A binder for this site on a bacterial four-helix bundle protein faced a mixed chemical problem: acidic and amide side chains on the helices lay beside loops offering aromatic rings and exposed backbone. An antibody Fv had to suit both surfaces. All structures and outcomes below came from computation, not from experiment.

Target sequence: MRVWSGGVALAEAVYAATRTFPEDERFGLTSQLRRAAVSIPSNIAEGWGRGSRADYRRFVIVARGSLYEVETQLLLSHRFGFLAQEAYADLRNQTQALSRQLQAMVRSLSASPQSP

Starting Fv: VH: EVKLVESGGGLGQPGGSLRLSCATSGFTIGNYWMNWARQPPGKALEWLGFIGKISVGSTTEYSASVKGRFTISRDNSQGILYLQMNTLRAEDSATYYCARSRNGLLIYWGQGTSVTVSS VL: DVLMTQTPLSLPVSLGDQASISCRFSQSLLGEGGKNPVEWYLQKSGQSPKLLIYKTSNRFSGVPDRFSGSGSGTDFTLKISRVEAEDLGVYYCFQAVQLPYTFGGGTKLEIK

Predicted complex (target, then binder):
């Protein structure tokens, strides 16, 4: 399951990157980024455990929303100087790859399950 | 073991060109951000530019002092980083270092290679 | 470009002294509320630089605890609580948040 594994990898990368954020951010961007990043694989896993394509699709859409939140918070973290240029570039590349996967998954789950 | 070794330094002419090499071992060069820096004799370090990982499109950036004159490239199969130095000037005289970075931190450095541009 | 000014340019000390090296940024903002985290490098005579401190106050692996970094806004400081002979050399502050990356002018720590 590539998208779930990508979500886990992103969450791990976010934890590593935020480990050296300023202590002032403990309940600010550090907390918000980590929560949003963990939400991505969590929602994918929950949707996978549901009994219908419609439920699965719904949870995948929620995961995609959490990814947009992570993208915004990474940009802010970089603009505030908490992330160096290389770290931001690497994380942004990860989020963009995961975004493409989630969008493809939403499309697949929206398609008819039967095709002649 | 991570190892970086610069070579190709020497005497250059104003307006001429030189190509520096950075031979790497102990890692796959395309998986890392690679940098060039220089230090004129008795003066401060100056960052010159980087080339990014393959995964981020091998993007390059340069300091204003060398942009348009110097080009960073690499040979991923041989593990060699290059600095092509065109339109040389006397102020390009320096020891040139390559460095592997992580999160903008220049952790592994070569020993440097000396370039002298006669005026 | 971000200009980083180090003071002093030369810092003569006796072994065992405390040393303090300053780095000041020309511009403070990377946006509203932005910070300019600083790295510190030591270059010993005839050697390439090595990382001491990253993100203003974090010691790199293997760096003795007599080294400490602090600062905020545009003003940053590296302190050495008790200078040892192996600490002699040129110290550089560095930033890798805004392109191009920039070094300070250097501070030479030497025996008086």
């Amino acid at each position: 399951m590539r998208v779930w594994s990508g979500g886990v990898a992103l969450a791990e990368a976010v934890y590593a990157a935020t480990r050296t954020f300023p202590e002032d951010e403990r309940f600010g961007l550090t907390s918000q980024l980590r929560r949003a990043a963990v939400s991505i694989p969590s929602n994918i896993a929950e949707g996978w455990g549901r009994g219908s394509r419609a439920d699965y699709r719904r949870f995948v859409i929620v995961a995609r929303g959490s990814l947009y939140e992570v993208e915004t918070q990474l940009l802010l973290s970089h603009r505030f100087g908490f992330l160096a240029q290389e770290a931001y570039a690497d994380l942004r590349n990860q989020t963009q790859a995961l975004s493409r996967q989630l969008q493809a998954m939403v499309r697949s789950l929206s398609a008819s399950p039967q095709s002649p | 073991e991570v190892k970086l070794v610069e070579s190709g330094g020497g005497l250059g002419q104003p307006g001429g060109s030189l190509r520096l090499s950075c031979a790497t071992s102990g890692f796959t060069i395309g998986n890392y951000w690679m940098n060039w820096a220089r230090q004129p004799p008795g003066k401060a370090l100056e960052w010159l530019g980087f080339i990014g990982k393959i995964s981020v499109g091998s993007t390059t950036e340069y300091s204003a002092s060398v942009k348009g004159r110097f080009t960073i490239s690499r040979d991923n199969s041989q593990g060699i980083l290059y600095l092509q130095m065109n339109t040389l000037r006397a102020e390009d005289s320096a020891t040139y270092y390559c460095a592997r970075s992580r999160n903008g931190l220049l952790i592994y450095w070569g020993q440097g290679t000396s370039v002298t541009v006669s005026s | 470009d971000v200009l980083m000014t180090q003071t002093p340019l030369s810092l003569p000390v006796s072994l065992g002294d405390q040393a303090s090296i300053s780095c000041r940024f020309s511009q403070s903002l990377l946006g509203e509320g932005g910070k300019n985290p600083v790295e510190w490098y030591l270059q010993k005579s005839g050697q390439s630089p090595k990382l001491l401190i990253y993100k203003t106050s974090n010691r790199f692996s293997g760096v003795p605890d007599r080294f400490s970094g602090s600062g905020s806004g545009t003003d940053f400081t590296l302190k050495i609580s008790r200078v040892e002979a192996e600490d002699l050399g040129v110290y550089y502050c560095f930033q890798a948040v805004q392109l191009p990356y920039t070094f300070g002018g250097g501070t030479k720590l030497e025996i008086k």

H: and L: mark the binder's heavy and light chains, each numbered sequentially; unprefixed residues belong to the target. Initially, the heavy chain engaged Glu86 through Asn93, while the light chain covered Thr20 and the stretch from Phe80 to Gln85. Each design was built on and compared with the best so far, called the reference.

## Design 1

L:p.Asn58Phe replaced a CDR-L2 residue that had no steady target contact. The predicted result was an improvement, and this became the reference. The new ring packed against Thr20, probably adding nonpolar contact that the short, polar asparagine could not supply.

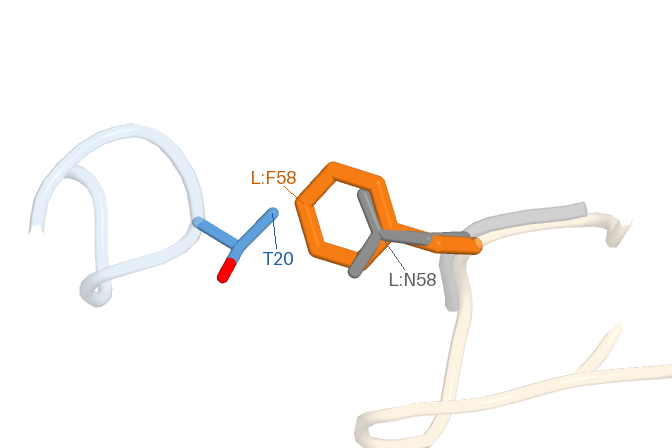
L:p.Asn58Phe near Thr20, with the old side chain gray, the new one orange and the target blue. Only one of the repeated predictions is pictured each time, with dashes for its possible hydrogen bonds; the description keeps to bonds found in a majority of the models.

## Design 2

H:p.Ser101Pro and H:p.Arg102Leu altered CDR-H3, where the serine hydrogen-bonded to Glu86 and the arginine grazed it. Predicted affinity was far lower than the reference's. No reliable binding arrangement emerged. Losing a hydroxyl and a positive charge beside the carboxylate, or constraining the loop with proline, could each have contributed.

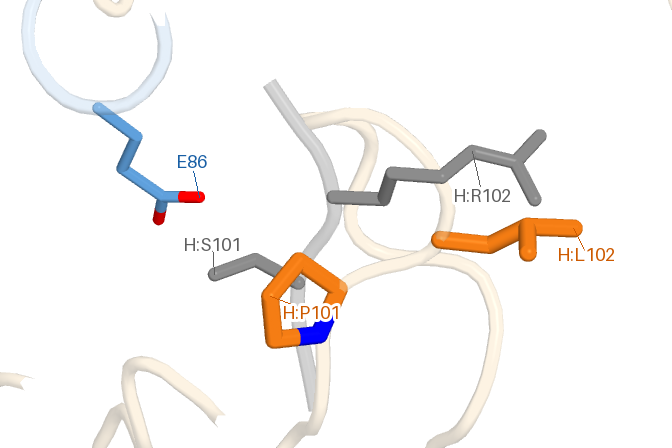
H:p.Ser101Pro and H:p.Arg102Leu near Glu86, with the variant superimposed on the earlier design's pose.

## Design 3

L:p.Asn36Val changed a CDR-L1 residue without steady contact, and L:p.Ala96Ser a CDR-L3 residue whose backbone hydrogen-bonded to that of Gln85. This sequence was predicted to bind more tightly, and both substitutions were carried forward. L:Ser96 kept the backbone bond and L:Val36 gained no steady partner, so the contacts did not explain the gain.

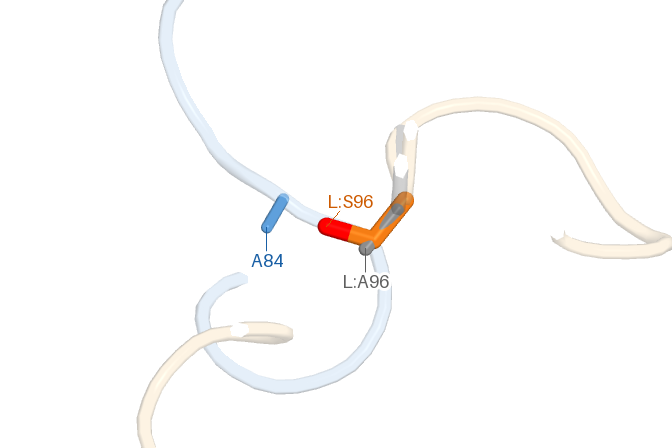
L:p.Ala96Ser beside Ala84.

## Design 4

H:p.Ile107Leu changed a CDR-H3 residue with no stable target contact, while L:p.Gly34Val replaced a CDR-L1 glycine that brushed Phe80. In modelled binding, the pair was superior and became the reference. L:Val34 packed against Phe80 as L:Leu30 let go of it; H:Leu107 remained unengaged. Nonpolar cover for the aromatic ring was a plausible benefit, though neither substitution was tested alone.

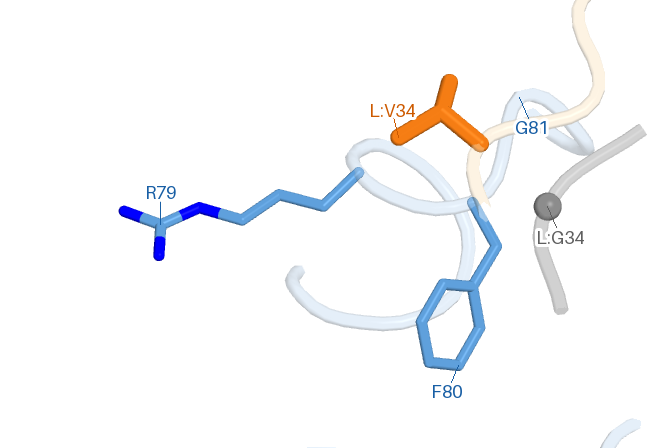
L:p.Gly34Val beside Arg79, Phe80 and Gly81.

## Design 5

L:p.Ser96Arg replaced the serine that shared a backbone bond with Gln85. The computed outcome was a large setback. The arginine merely skimmed Ala84, and the bond disappeared, along with the L:Lys35 backbone bond to Phe80 and the packing of H:Phe50 and L:Tyr101 on Gln85. New contacts from H:Val56 to Ala89 and L:Leu30 to Phe80 did not compensate. A position that accommodated alanine and serine apparently lacked room for arginine.

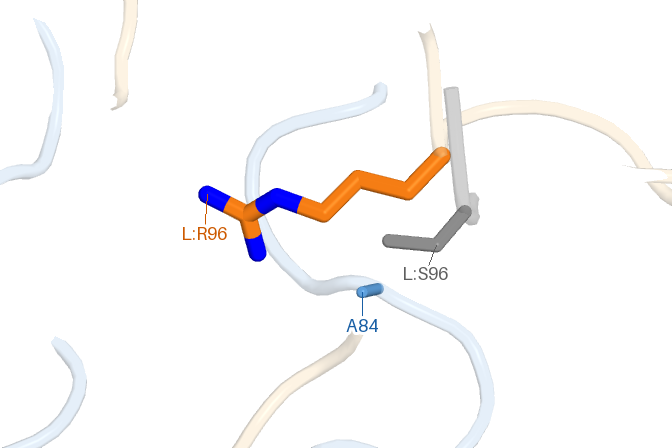
L:p.Ser96Arg beside Ala84.

## Design 6

L:p.Val34Thr and L:p.Tyr101Thr replaced residues packed against Phe80 and Gln85, respectively. The variant's predicted affinity fell below the reference's. L:Thr34 still met Phe80, but L:Thr101 had no steady contact and H:Phe50 left Gln85. Either a more polar neighbor for Phe80 or thinner packing around Gln85 might have been responsible.

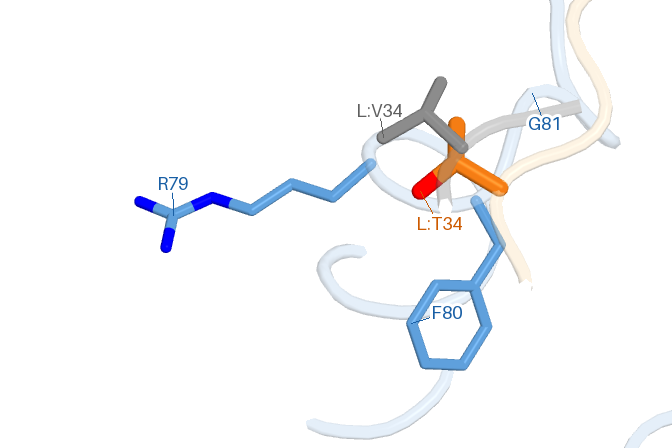
L:p.Val34Thr beside Arg79, Phe80 and Gly81.

## Design 7

H:p.Asn103Phe replaced a CDR-H3 residue that packed on Ala87 and bonded to Glu86 through its backbone; L:p.Val97Leu enlarged a CDR-L3 residue resting on Gly81. The sequence was predicted to bind much more loosely. Both kept their contacts, and L:Leu97 also reached His78, but H:Phe50 lost Gln85. Extra bulk at either position may have disturbed the fit.

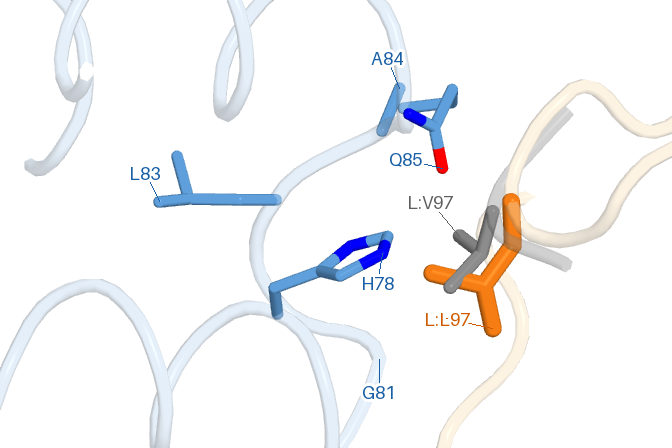
L:p.Val97Leu with His78, Gly81, Leu83, Ala84 and Gln85.

## Design 8

L:p.Val97Ile and L:p.Leu99Ile changed the CDR-L3 residues lying against Gly81 and Gln85. Together they made the binder far inferior in predicted binding. Both contacts persisted and L:Ile97 added Ala84, yet the backbone bond between L:Lys35 and Phe80 vanished. Even these conservative changes seemed able to shift the neighboring loop.

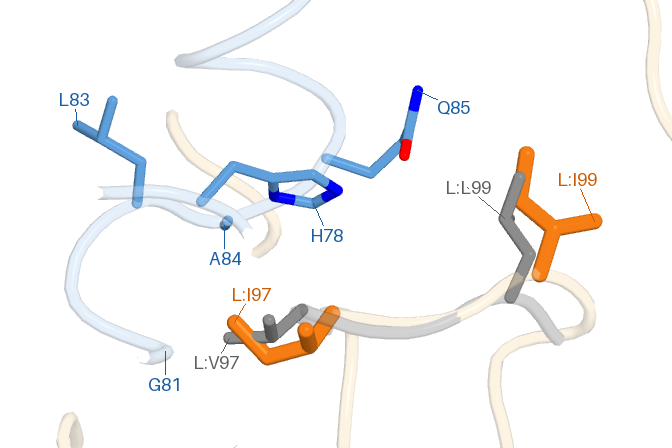
L:p.Val97Ile and L:p.Leu99Ile with His78, Gly81, Leu83, Ala84 and Gln85.

## Design 9

L:p.Leu99Trp and L:p.Tyr101Lys replaced residues that both packed on Gln85. The prediction was a large setback. The tryptophan retained that packing and added a backbone hydrogen bond, while the lysine formed a salt bridge with Glu86. However, H:Phe50 lost Gln85, L:Val97 lost Gly81 and L:Lys35 lost its bond to Phe80. The new polar contacts apparently came at the expense of the surrounding fit.

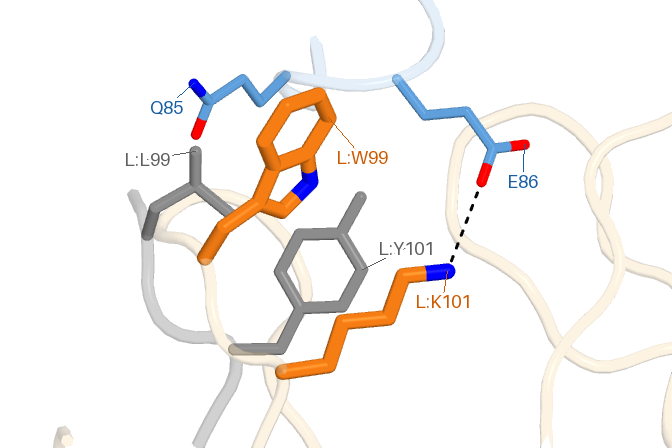
L:p.Leu99Trp and L:p.Tyr101Lys beside Gln85 and Glu86.

## Design 10

L:p.Val97Ile alone extended the valine resting on Gly81. Computed affinity was far lower than the reference's. Isoleucine again touched both Gly81 and Ala84, and L:Lys35 again lost its bond to Phe80. This substitution could therefore account for design 8 by itself. Glycine allows very close approach, and one extra carbon probably crowded that fit.

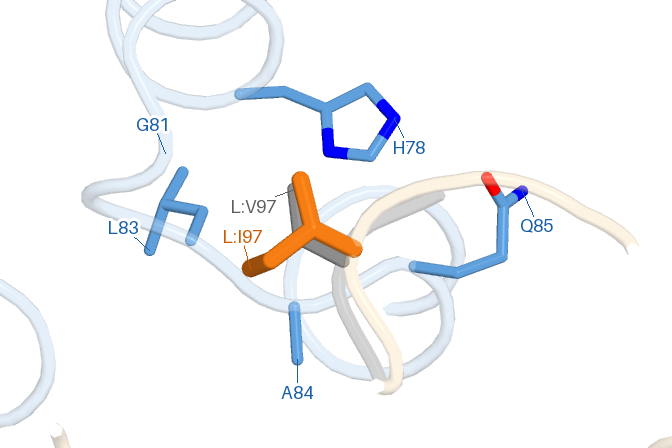
L:p.Val97Ile with His78, Gly81, Leu83, Ala84 and Gln85.

## Design 11

L:p.Val34Gly and L:p.Phe58Asn restored the starting residues where side chains had packed on Phe80 and Thr20. The sequence was expected to bind more loosely. The glycine only grazed Arg79 and Phe80, and the asparagine had no lasting contact. This was consistent with useful nonpolar packing, although it did not separate the positions' contributions.

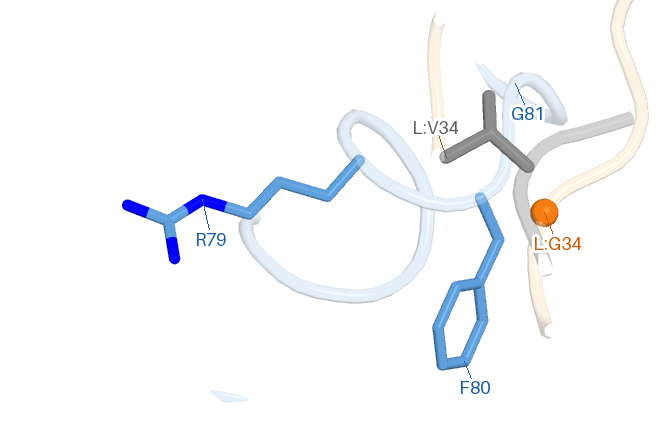
L:p.Val34Gly beside Arg79, Phe80 and Gly81.

## Design 12

H:p.Phe50Leu removed a CDR-H2 ring packed on Gln85, and L:p.Pro37Val replaced a CDR-L1 proline that lightly touched Gly81. Modelled binding was far inferior to the reference's. The leucine only brushed Glu86, while L:Val37 packed on Gly81 and L:Val97 lost it. L:Tyr101 traded Gln85 for a hydrogen bond to Glu86, and L:Lys35 moved its backbone bond to Arg79 while packing on Phe80. This broad rearrangement probably fitted less well.

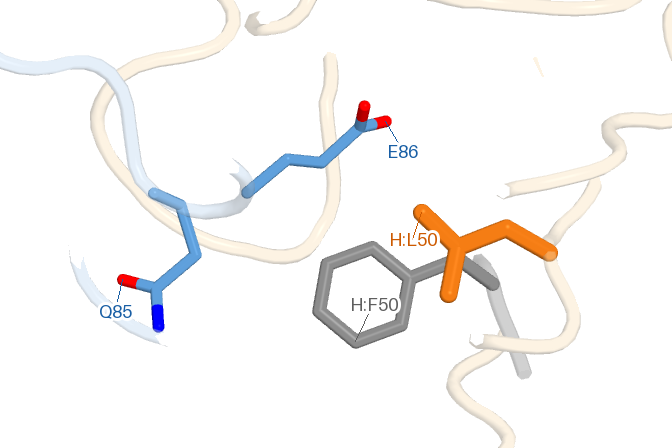
H:p.Phe50Leu beside Gln85 and Glu86.

## Design 13

L:p.Pro37Ser and L:p.Tyr101Asn replaced the proline skimming Gly81 and the tyrosine packed on Gln85. The predicted change was roughly neutral, and the reference stayed. The serine hydrogen-bonded to the Gly81 backbone, perhaps offsetting the loss of Gln85 contact at L:101 and H:Phe50. L:Lys35 exchanged its Phe80 backbone bond for packing. Neither that bond nor the tyrosine thus appeared indispensable.

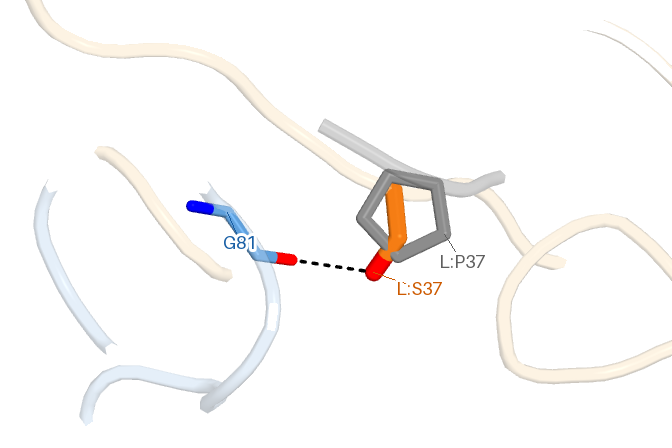
L:p.Pro37Ser beside Gly81.

## Design 14

L:p.Val36Phe and L:p.Val38Ile enlarged CDR-L1 valines, the first by now just touching Phe80 and Gly81, the second without steady contact. Predicted affinity was lower than the reference's. Neither gained a contact, while H:Phe50 lost Gln85 and L:Val97 lost Gly81. The added volume may have acted indirectly by displacing neighboring loops.

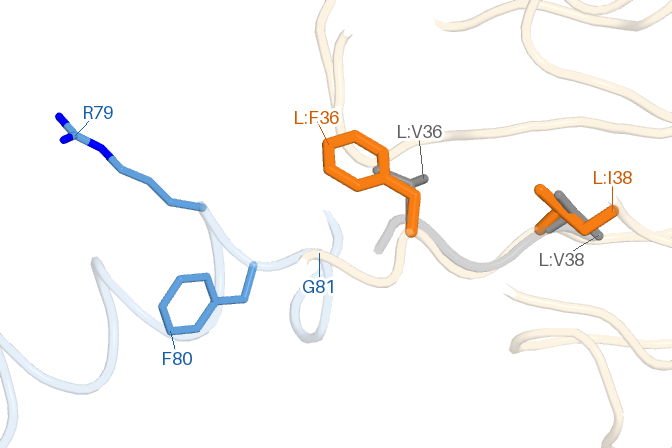
L:p.Val36Phe and L:p.Val38Ile near Arg79, Phe80 and Gly81.

## Design 15

L:p.Val36His replaced the valine grazing Phe80 and Gly81, and L:p.Tyr101Arg the tyrosine against Gln85. The sequence was predicted to bind much more loosely. The histidine made no steady contact, and the arginine packed and formed a salt bridge with Glu86. The backbone bonds from L:Lys35 to Phe80 and L:Ser96 to Gln85 both disappeared. As in design 9, reaching for Glu86 may have distorted the fit, though the accompanying substitution left this uncertain.

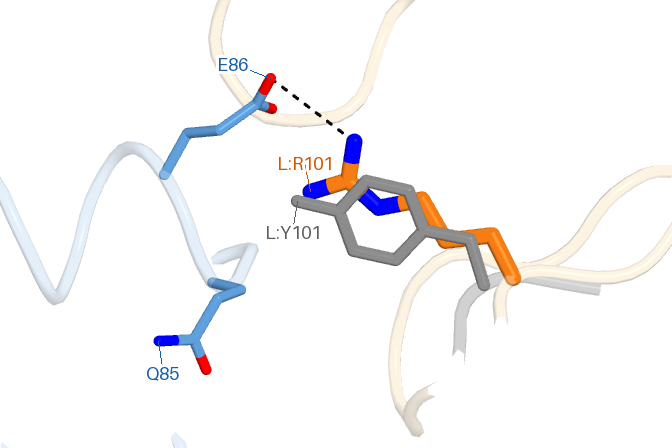
L:p.Tyr101Arg beside Gln85 and Glu86.

## Design 16

H:p.Trp33Phe replaced the CDR-H1 indole that packed on Glu86, Ala89 and Asp90 and hydrogen-bonded to Asp90. H:p.Asn103Asp charged the residue that touched Ala87 and made a backbone bond to Glu86. In predicted binding, the pair was inferior to the reference. Phenylalanine, lacking the indole NH, retained only Glu86. Aspartate kept the backbone bond but lost Ala87 and placed negative charge near Asp90. Lost contacts and repulsion were both plausible costs.

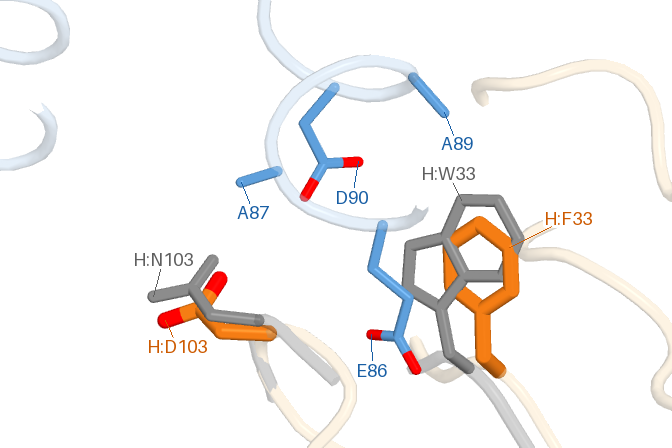
H:p.Trp33Phe and H:p.Asn103Asp with Glu86, Ala87, Ala89 and Asp90.

## The resulting binder and its target

Design 4 was the best overall, carrying H:p.Ile107Leu, L:p.Gly34Val, L:p.Asn36Val, L:p.Ala96Ser and L:p.Asn58Phe. It was predicted to bind far better than the starting Fv, with a confidently modelled interface.

Final Fv: VH: EVKLVESGGGLGQPGGSLRLSCATSGFTIGNYWMNWARQPPGKALEWLGFIGKISVGSTTEYSASVKGRFTISRDNSQGILYLQMNTLRAEDSATYYCARSRNGLLLYWGQGTSVTVSS VL: DVLMTQTPLSLPVSLGDQASISCRFSQSLLGEGVKVPVEWYLQKSGQSPKLLIYKTSFRFSGVPDRFSGSGSGTDFTLKISRVEAEDLGVYYCFQSVQLPYTFGGGTKLEIK

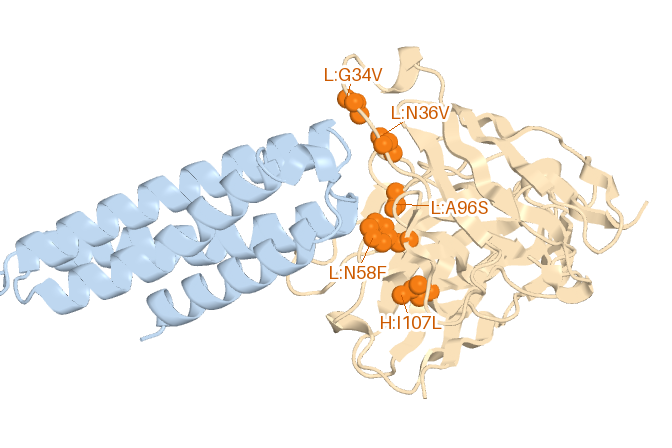
The final complex, with the target pale blue, the binder pale orange and side chains that differ from the start as orange spheres.

On the acidic helix, the predictions favored hydrogen-bond donors and no added negative charge. H:Trp33 and H:Lys53 met Asp90, while H:Ser101 and the backbones of H:Asn103 and H:Gly104 met Glu86. H:Ser55 and H:Val56 held Asn93.

At the loops, they favored nonpolar packing: an aromatic ring at L:58 beside L:Lys55 on Thr20, and probably valine at L:34 on Phe80. Small residues suited L:96, preserving its backbone bond to Gln85, and nothing larger than valine suited L:97 against Gly81. H:Phe50, L:Leu99 and L:Tyr101 surrounded Gln85, although the tyrosine was replaceable in one combination.

The predictions argued most clearly against extra bulk at L:96 and L:97. Less certainly, since these came in pairs, they disfavored proline at H:101, large rings at L:36 and long cations at L:101. New salt bridges did not rescue designs that lost the close fit along Phe80 to Gln85.